The target was a DUF4102 domain-containing protein from Sphingomonas, possibly just one domain of it. Its site combined a loop rich in lysine, arginine and proline with neighbouring strands and a short turn between them.

The target sequence was: MALTALAIRNAKPRAKPHKLADAHSLYLLITPSGAKYWRLGYRFLDKQKTLALGVWPDVGLAEARDKRDAARKLIADSVDPLIETRRRKLCAQIDATIFQGCRRGMVS

The binder, an antibody Fv, started as: VH: QVKLQQSGAEFVKAGASVKLSCKTSGYTGDFYIFHWVKQSPGQGLEWIGEILTDMGLTNYNQKFKGKATLTVDKSSSTAYMHLNSLTSEDSAVYYCTSVNEDDPSWGQGTTVTVSS VL: DIELTQSPLSLPVSLGDQASISCTSSQSVLSSNGYNSLHWYLQKPGQSPKLLIYTVSNLDSGVPDRFSGSGSGTDFTLKISRVEAADLGIYFCSQADQNNITFGGGTKLEIK

Predicted complex (target, then binder):
């Protein structure tokens, strides 16, 4: 069942965390305080994993779907999107000299 | 059943900082949501904030932004709350609670006493 | 923020009495799908709070059926049909909306 922006705006927290599902294992996790987190469930090398895709409303429904689709392309290419996210984060923290080595594919 | 063990009582001077811990055992899910709750003298309860354990994402009561910082160490299954710039108004019992799809579990509370 | 007002602040009872505790919210807590995010906690003397009733009327696991919850919108009630010694303590209502959780001020159920 596909989400709508209206359903997301109207979702209320419960005593326990709960999920609003979209297509292709994208879902919105609603915490007991009402925080709304985009998550993607996926399998990689026979392990079930979860990728954070952002926080509603900073990341809207269309952007969350775009991020899901980008992550699914990585999975199809046998690239773990969680590791790719970590790589990008590490490269952003390195100064200009180290960044050039990171750009060459994590120093080969 | 999940059990939560909170760190011991703190007696600290005004202006200091304190880091409280909440260690879980019996955890069986992919994530927990830890909440922190302040109970002031006179028994009032205030929600401080929550942290999603697998991603470290937080949501704070606006009143406690800048006062409290929530973190989690996934390898030790321990949630932390750092309280800075303590005043006598921060003297209270602080509870952690945790929840996933099961009923909430509560820690035993940590008493913080701030002296001038 | 939604404020929760509990009444009474203190409720002295004899064992076996019926007890009734009120929680009133400053705004409706009813969701568009009929969900009220209003919960009740009991804090027994010297203990941490524990969930008693969730979503207005659902008893938490192990809670005896002499407890009941009711209400909608802004007005909510917790009832105990026959008070036992184990029921003494402070009762809090809570709600969650707009990325915040708030609690009522508490009602102390105590022996006369």
């Amino acid at each position: 069942m596909a989400l709508t922006a209206l359903a997301i705006r109207n979702a209320k927290p419960r005593a326990k965390p709960h999920k609003l599902a979209d297509a292709h294992s994208l879902y919105l996790l609603i915490t007991p305080s009402g925080a709304k987190y985009w998550r993607l469930g996926y399998r990689f090398l026979d392990k079930q994993k979860t990728l954070a895709l952002g926080v509603w409303p900073d990341v809207g429904l269309a952007e969350a779907r775009d991020k899901r689709d980008a992550a699914r392309k990585l999975i199809a290419d046998s690239v773990d999107p969680l590791i790719e996210t970590r790589r990008r984060k590490l490269c952003a923290q390195i100064d200009a000299t180290i960044f050039q080595g990171c750009r060459r594919g994590m120093v080969s | 059943q999940v059990k939560l063990q909170q760190s011991g009582a703190e007696f600290v001077k005004a202006g200091a900082s304190v880091k409280l811990s909440c260690k879980t055992s019996g955890y069986t899910g992919d994530f927990y949501i830890f909440h922190w709750v302040k109970q002031s003298p006179g028994q009032g309860l205030e929600w401080i904030g929550e942290i999603l354990t697998d991603m470290g994402l937080t949501n704070y009561n606006q009143k406690f932004k800048g006062k409290a910082t929530l973190t989690v160490d996934k390898s030790s299954s321990t949630a932390y709350m750092h309280l800075n710039s303590l005043t006598s108004e921060d003297s209270a019992v602080y509870y952690c609670t945790s929840v996933n799809e099961d009923d909430p579990s509560w820690g035993q509370g940590t008493t913080v006493t701030v002296s001038s | 923020d939604i404020e929760l007002t509990q009444s009474p602040l203190s409720l002295p009872v004899s064992l076996g009495d019926q007890a009734s505790i009120s929680c009133t919210s400053s705004q409706s807590v009813l969701s568009s799908n009929g969900y009220n995010s209003l919960h009740w906690y009991l804090q027994k003397p010297g203990q941490s709070p524990k969930l008693l009733i969730y979503t207005v009327s659902n008893l938490d696991s192990g809670v005896p059926d002499r407890f009941s919850g009711s209400g909608s919108g802004t007005d909510f009630t917790l009832k105990i049909s026959r008070v036992e010694a184990a029921d003494l303590g402070i009762y809090f209502c809570s709600q969650a909306d707009q990325n915040n959780i708030t609690f009522g001020g508490g009602t102390k159920l105590e022996i006369k």

Every structure and every effect on binding described here came from a predictive model, and none was measured. Numbering runs sequentially along each chain, without an antibody scheme. Binder residues are marked heavy-chain or light-chain, and all others are the target's. Each variant was compared with its parent, the best design up to that point.

The first variant put histidine in place of heavy-chain Met55, which lay in CDR-H2 against the target's Arg39, Thr50, Leu51 and Ala52. It came out far behind in the prediction. The complex could not be placed reliably, so the new contacts were unknown. Perhaps this parent depended on methionine's flexible, nonpolar packing.

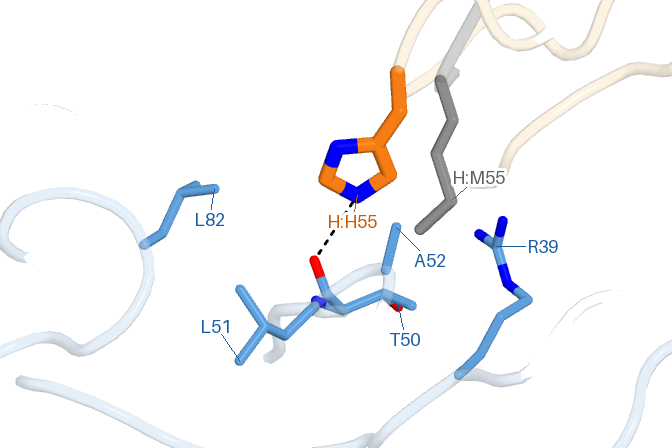
Histidine (orange) in place of heavy-chain Met55 (gray), with the target's Arg39, Thr50, Leu51 and Ala52 in blue. These views use one predicted model apiece and draw its polar contacts as dashes; some don't hold up in repeat predictions, and the text doesn't count them.

Next came valine in place of heavy-chain Ile33, a CDR-H1 residue touching Pro17, Thr31 and Pro32. The modelled interface deteriorated sharply, leaving no trustworthy binding geometry. Valine is one carbon smaller and may have been too short to bridge the target's loop and turn.

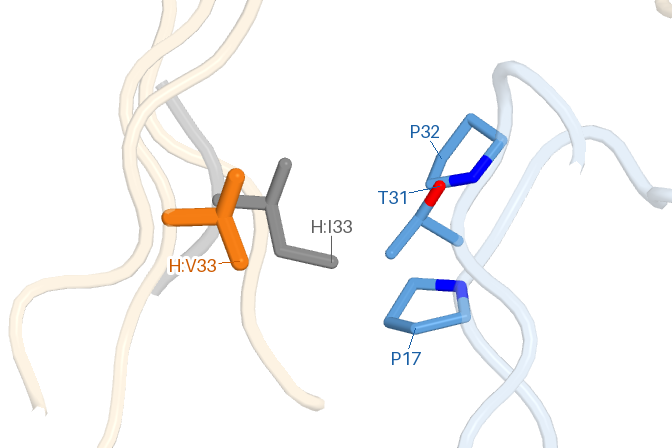
Valine in place of heavy-chain Ile33, overlaid on the parent's pose beside Pro17, Thr31 and Pro32.

Phenylalanine was then tried in place of heavy-chain Met55, over Arg39 and the strand from Thr50 to Ala52. The predicted effect was strongly negative, and the pose was again uncertain. Hydrophobicity alone was apparently insufficient, possibly because a rigid ring cannot bend as methionine does.

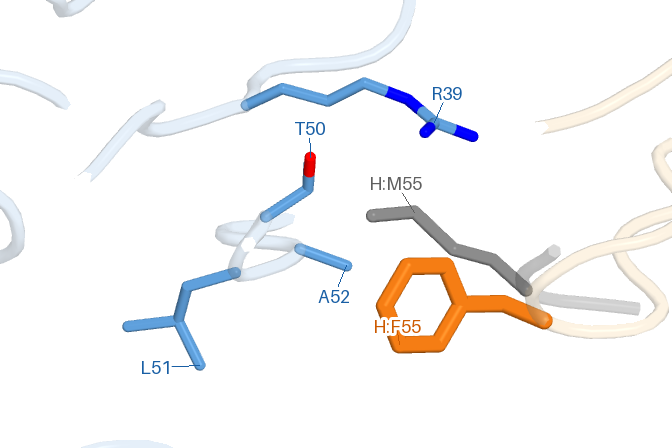
Phenylalanine in place of heavy-chain Met55, with Arg39, Thr50, Leu51 and Ala52.

In CDR-H3, aspartate went in place of heavy-chain Asn100, which only grazed Lys16 and Pro17. This variant fell far behind in the prediction. No dependable pose emerged, and such faint original contacts did not explain the loss.

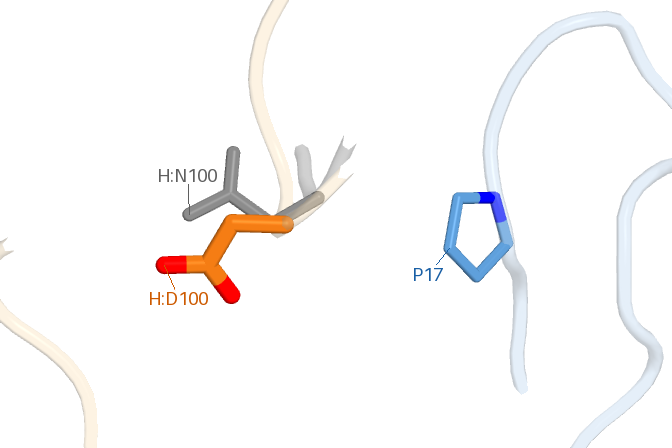
Aspartate in place of heavy-chain Asn100, near Pro17.

The following swap was tryptophan in place of heavy-chain Phe31, which rested on Pro17 and Leu29 from CDR-H1. The modelled interface improved, and this variant became the parent. Tryptophan kept both partners, while light-chain Ser37 gained packing against Pro13. The broader ring probably covered this nonpolar patch more fully.

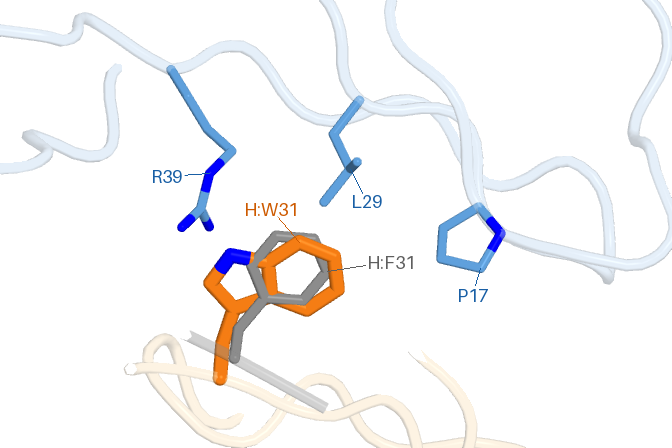
Tryptophan in place of heavy-chain Phe31, with Pro17, Leu29 and Arg39.

Glutamate was put in place of heavy-chain Leu57, a CDR-H2 residue lying against Tyr37. The predicted effect was strongly negative. Glutamate still touched Tyr37 and even formed a salt bridge with Arg39, but heavy-chain Leu52 lost its contact with Leu29. The new charge pair seemingly could not repay the loss of hydrophobic packing.

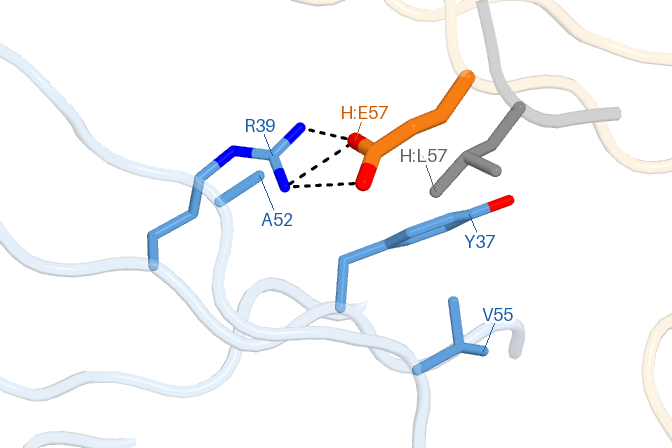
Glutamate in place of heavy-chain Leu57, with Tyr37 and Arg39.

Another variant carried leucine in place of heavy-chain Glu101, which brushed Lys16 from CDR-H3. It came out behind in the prediction. Leucine did settle against Pro17, but giving up a negative charge beside this basic loop may have cost more.

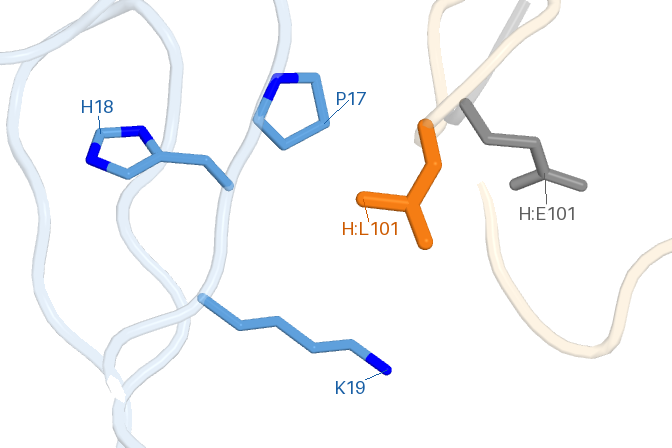
Leucine in place of heavy-chain Glu101, with Pro17, His18 and Lys19.

In CDR-L1, asparagine went in place of light-chain Ser32, which had no lasting contact with the target. The prediction was essentially unchanged, and the parent stayed. Asparagine just reached Asn10, presumably too lightly to matter.

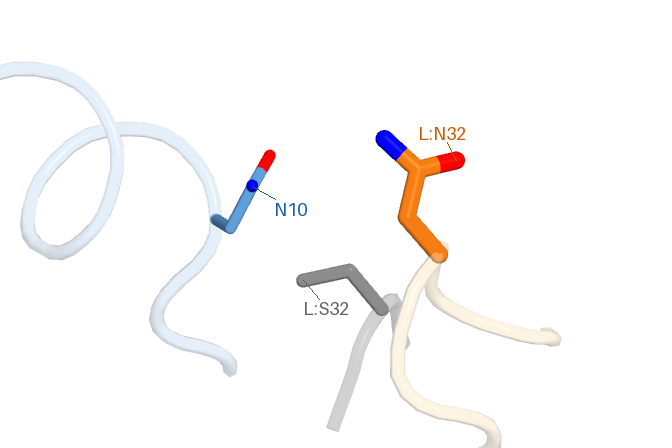
Asparagine in place of light-chain Ser32, near Asn10.

Then came aspartate in place of that same unengaged light-chain Ser32. This variant came out ahead in the prediction and was carried forward. Aspartate also only skimmed Asn10. Since it resembles asparagine in shape, the likely difference was its charge, which would suit the positive surroundings of Lys12 and Arg14.

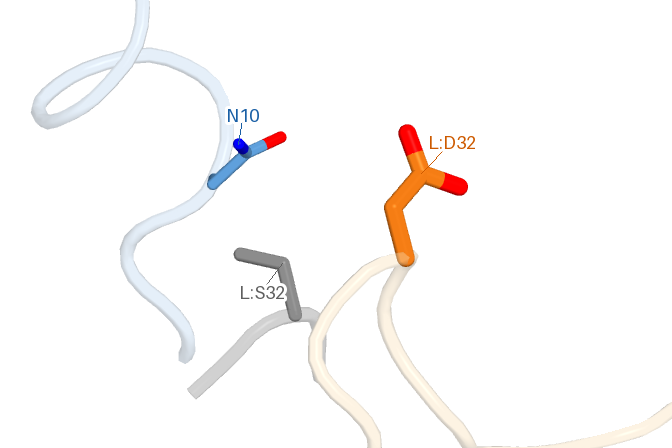
Aspartate in place of light-chain Ser32, near Asn10.

Leucine was next tried in place of heavy-chain Pro104, a CDR-H3 residue in marginal contact with Lys16. The predicted effect was positive, making this the new parent. Leucine itself only brushed Ala15 and Lys16, but heavy-chain Asp102 gained a backbone hydrogen bond to Lys16, and light-chain Asp32 now packed against Asn10. Removing proline's constraint may have let the loop settle more favorably.

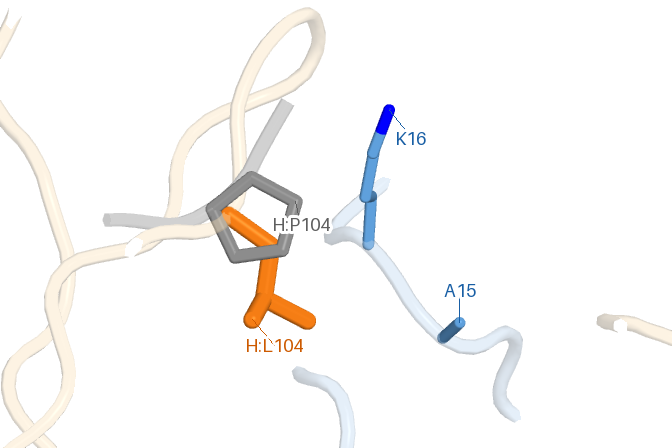
Leucine in place of heavy-chain Pro104, with Ala15 and Lys16.

On this parent, histidine was again put in place of heavy-chain Met55, which now touched Arg39, Thr50 and Ala52. The prediction came out about level, and methionine stayed. Histidine hydrogen-bonded to the Thr50 backbone and lay against Ala52. Light-chain Leu51 gained contact with Ala15, while heavy-chain Leu52 lost Leu29. The intervening swaps had perhaps anchored the complex enough to absorb a previously damaging change.

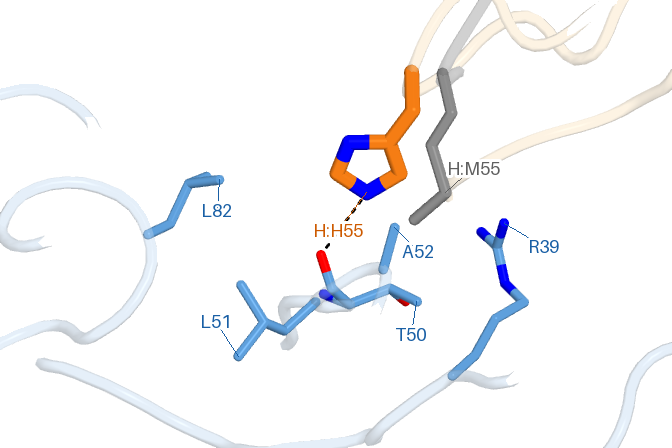
Histidine in place of heavy-chain Met55, with Arg39, Thr50 and Ala52.

Serine went in place of heavy-chain Val99, which leaned on Lys16 and Pro17 from CDR-H3. The modelled interface held steady, and the swap was not kept. Serine made only glancing contact with Pro17 and Pro32. Heavy-chain Leu104 gained packing on Lys16 and light-chain Leu51 on Ala15, while light-chain Ser31 and Asp32 lost theirs on Lys12 and Asn10. These shifts plausibly cancelled out.

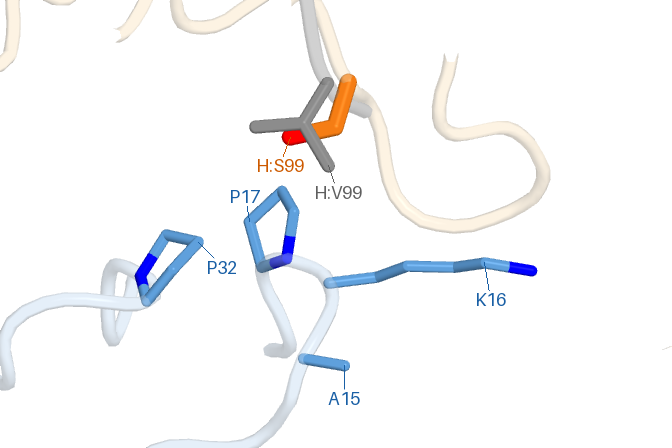
Serine in place of heavy-chain Val99, with Ala15, Lys16, Pro17 and Pro32.

In CDR-L3, glutamate was tried in place of light-chain Ala96, which sat against Pro13 and Ser33. The modelled interface deteriorated badly. Glutamate touched Pro13 and Arg14 and hydrogen-bonded to the Ala15 backbone, and heavy-chain Glu50 gained packing on Ser33. However, heavy-chain Met55 lost Thr50, and light-chain Asn99 lost its hydrogen bond to the Ala35 backbone. The longer side chain may have pushed the target out of register.

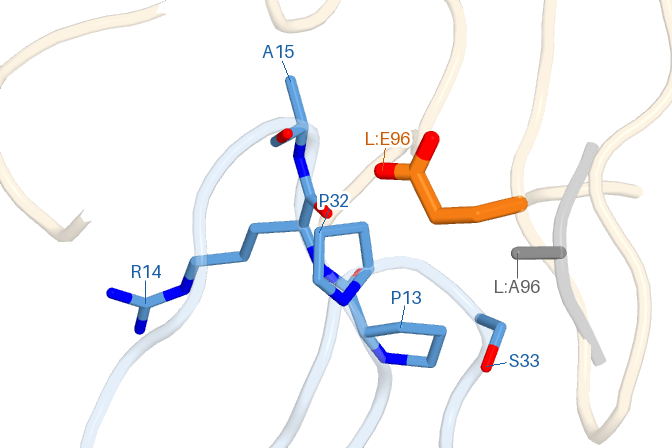
Glutamate in place of light-chain Ala96, with Pro13, Arg14, Ala15 and Ser33.

The next variant had serine in place of heavy-chain Gly29, a CDR-H1 residue without a stable target partner. The predicted effect was neutral, and glycine stayed. Serine found no partner either, probably because the position lay outside the interface.

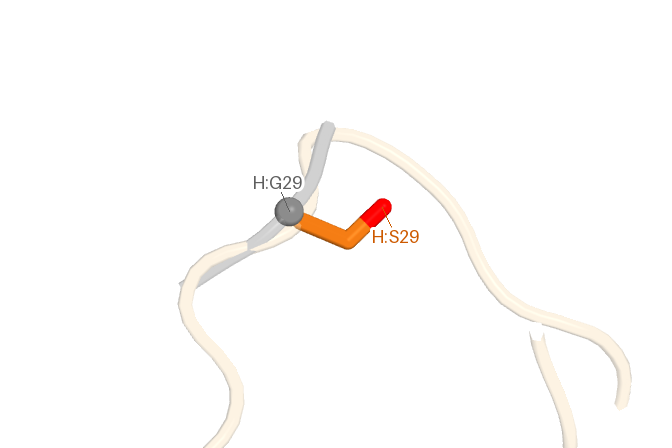
Serine in place of heavy-chain Gly29, with no target residue near enough to draw.

Glutamate then went in place of heavy-chain Asp54, which formed a salt bridge from CDR-H2 to Arg39. The variant came out far behind in the prediction. The bridge survived, but heavy-chain Met55 lost its packing on Thr50. Accommodating one extra carbon may have displaced the neighbouring part of the loop.

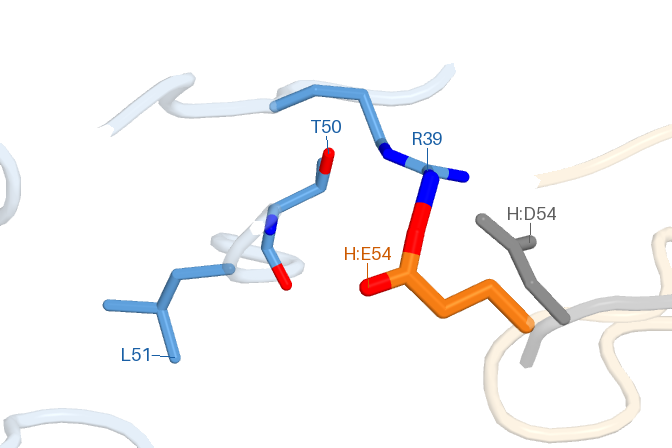
Glutamate in place of heavy-chain Asp54, with Arg39, Thr50 and Leu51.

Aspartate was tried again in place of heavy-chain Asn100, still at the fringe of Lys16 and Pro17. This time the prediction hardly moved, and the parent was retained. Aspartate made the same faint contacts, which suggested that its earlier cost had depended on the surrounding design.

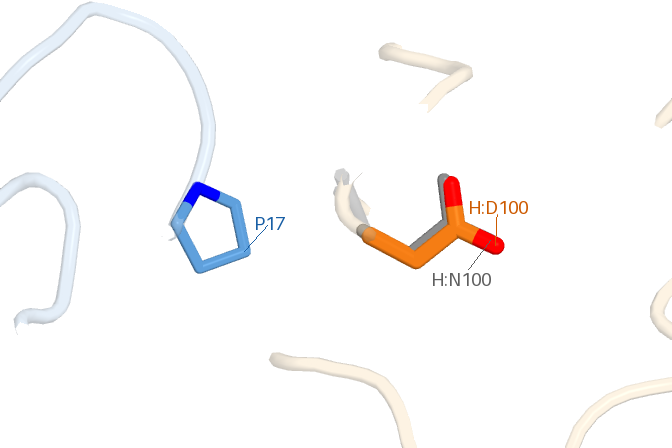
Aspartate in place of heavy-chain Asn100, beside Pro17.

Threonine went in place of light-chain Ser37, a CDR-L1 residue hydrogen-bonded to the Pro13 backbone. The modelled interface neither improved nor deteriorated appreciably, so serine stayed. Threonine exchanged that bond for packing on Lys12, and light-chain Asp60 gained a salt bridge with Lys16, apparently an even trade.

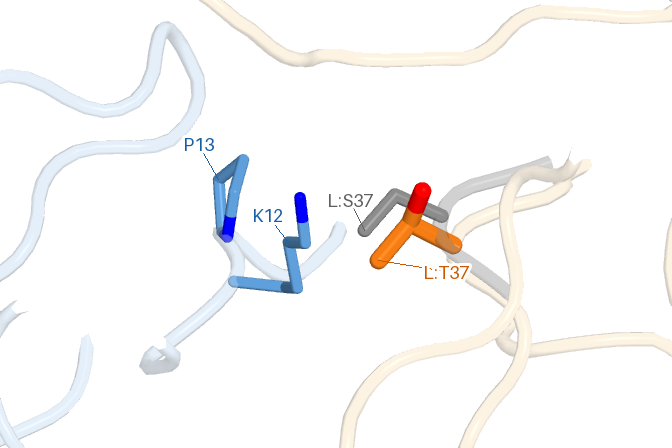
Threonine in place of light-chain Ser37, with Lys12 and Pro13.

The best design overall thus carried tryptophan in place of heavy-chain Phe31, aspartate in place of light-chain Ser32 and leucine in place of heavy-chain Pro104. It came out far ahead of the start in the prediction, with a confidently modelled interface.

Its sequence was: VH: QVKLQQSGAEFVKAGASVKLSCKTSGYTGDWYIFHWVKQSPGQGLEWIGEILTDMGLTNYNQKFKGKATLTVDKSSSTAYMHLNSLTSEDSAVYYCTSVNEDDLSWGQGTTVTVSS VL: DIELTQSPLSLPVSLGDQASISCTSSQSVLSDNGYNSLHWYLQKPGQSPKLLIYTVSNLDSGVPDRFSGSGSGTDFTLKISRVEAADLGIYFCSQADQNNITFGGGTKLEIK

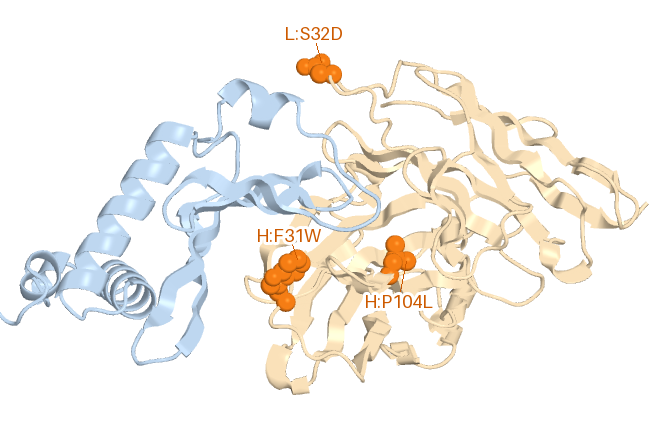
The whole final complex, with the target pale blue, the binder pale orange and the changed side chains as orange spheres.

So what did this target want from a binder? The predictions favored generous nonpolar coverage: a large aromatic at heavy-chain 31 over Pro17 and Leu29, isoleucine at heavy-chain 33, and leucine at heavy-chain 57 against Tyr37. Flexible methionine was the safest choice at heavy-chain 55, with histidine tolerated only in the later parent. Leucine was preferred to proline at heavy-chain 104, probably through loop shape.

Around that core, the predictions favored well-placed acids. These included a short aspartate at heavy-chain 54 for Arg39, aspartate at light-chain 32 near Asn10, and glutamate at heavy-chain 101, which paired with Lys19 in the final model. Light-chain Asp97 paired with Lys12, while heavy-chain Glu50 and the CDR-L3 backbone held the turn around Ser33, though no swap tested these directly.

The changes to avoid, by the same predictions, were trimming heavy-chain Ile33, charging heavy-chain Leu57, lengthening heavy-chain Asp54 and putting a long acid in place of the small light-chain Ala96. Even on this basic surface, a new salt bridge or hydrogen bond did not ensure better predicted binding when contacts elsewhere were lost.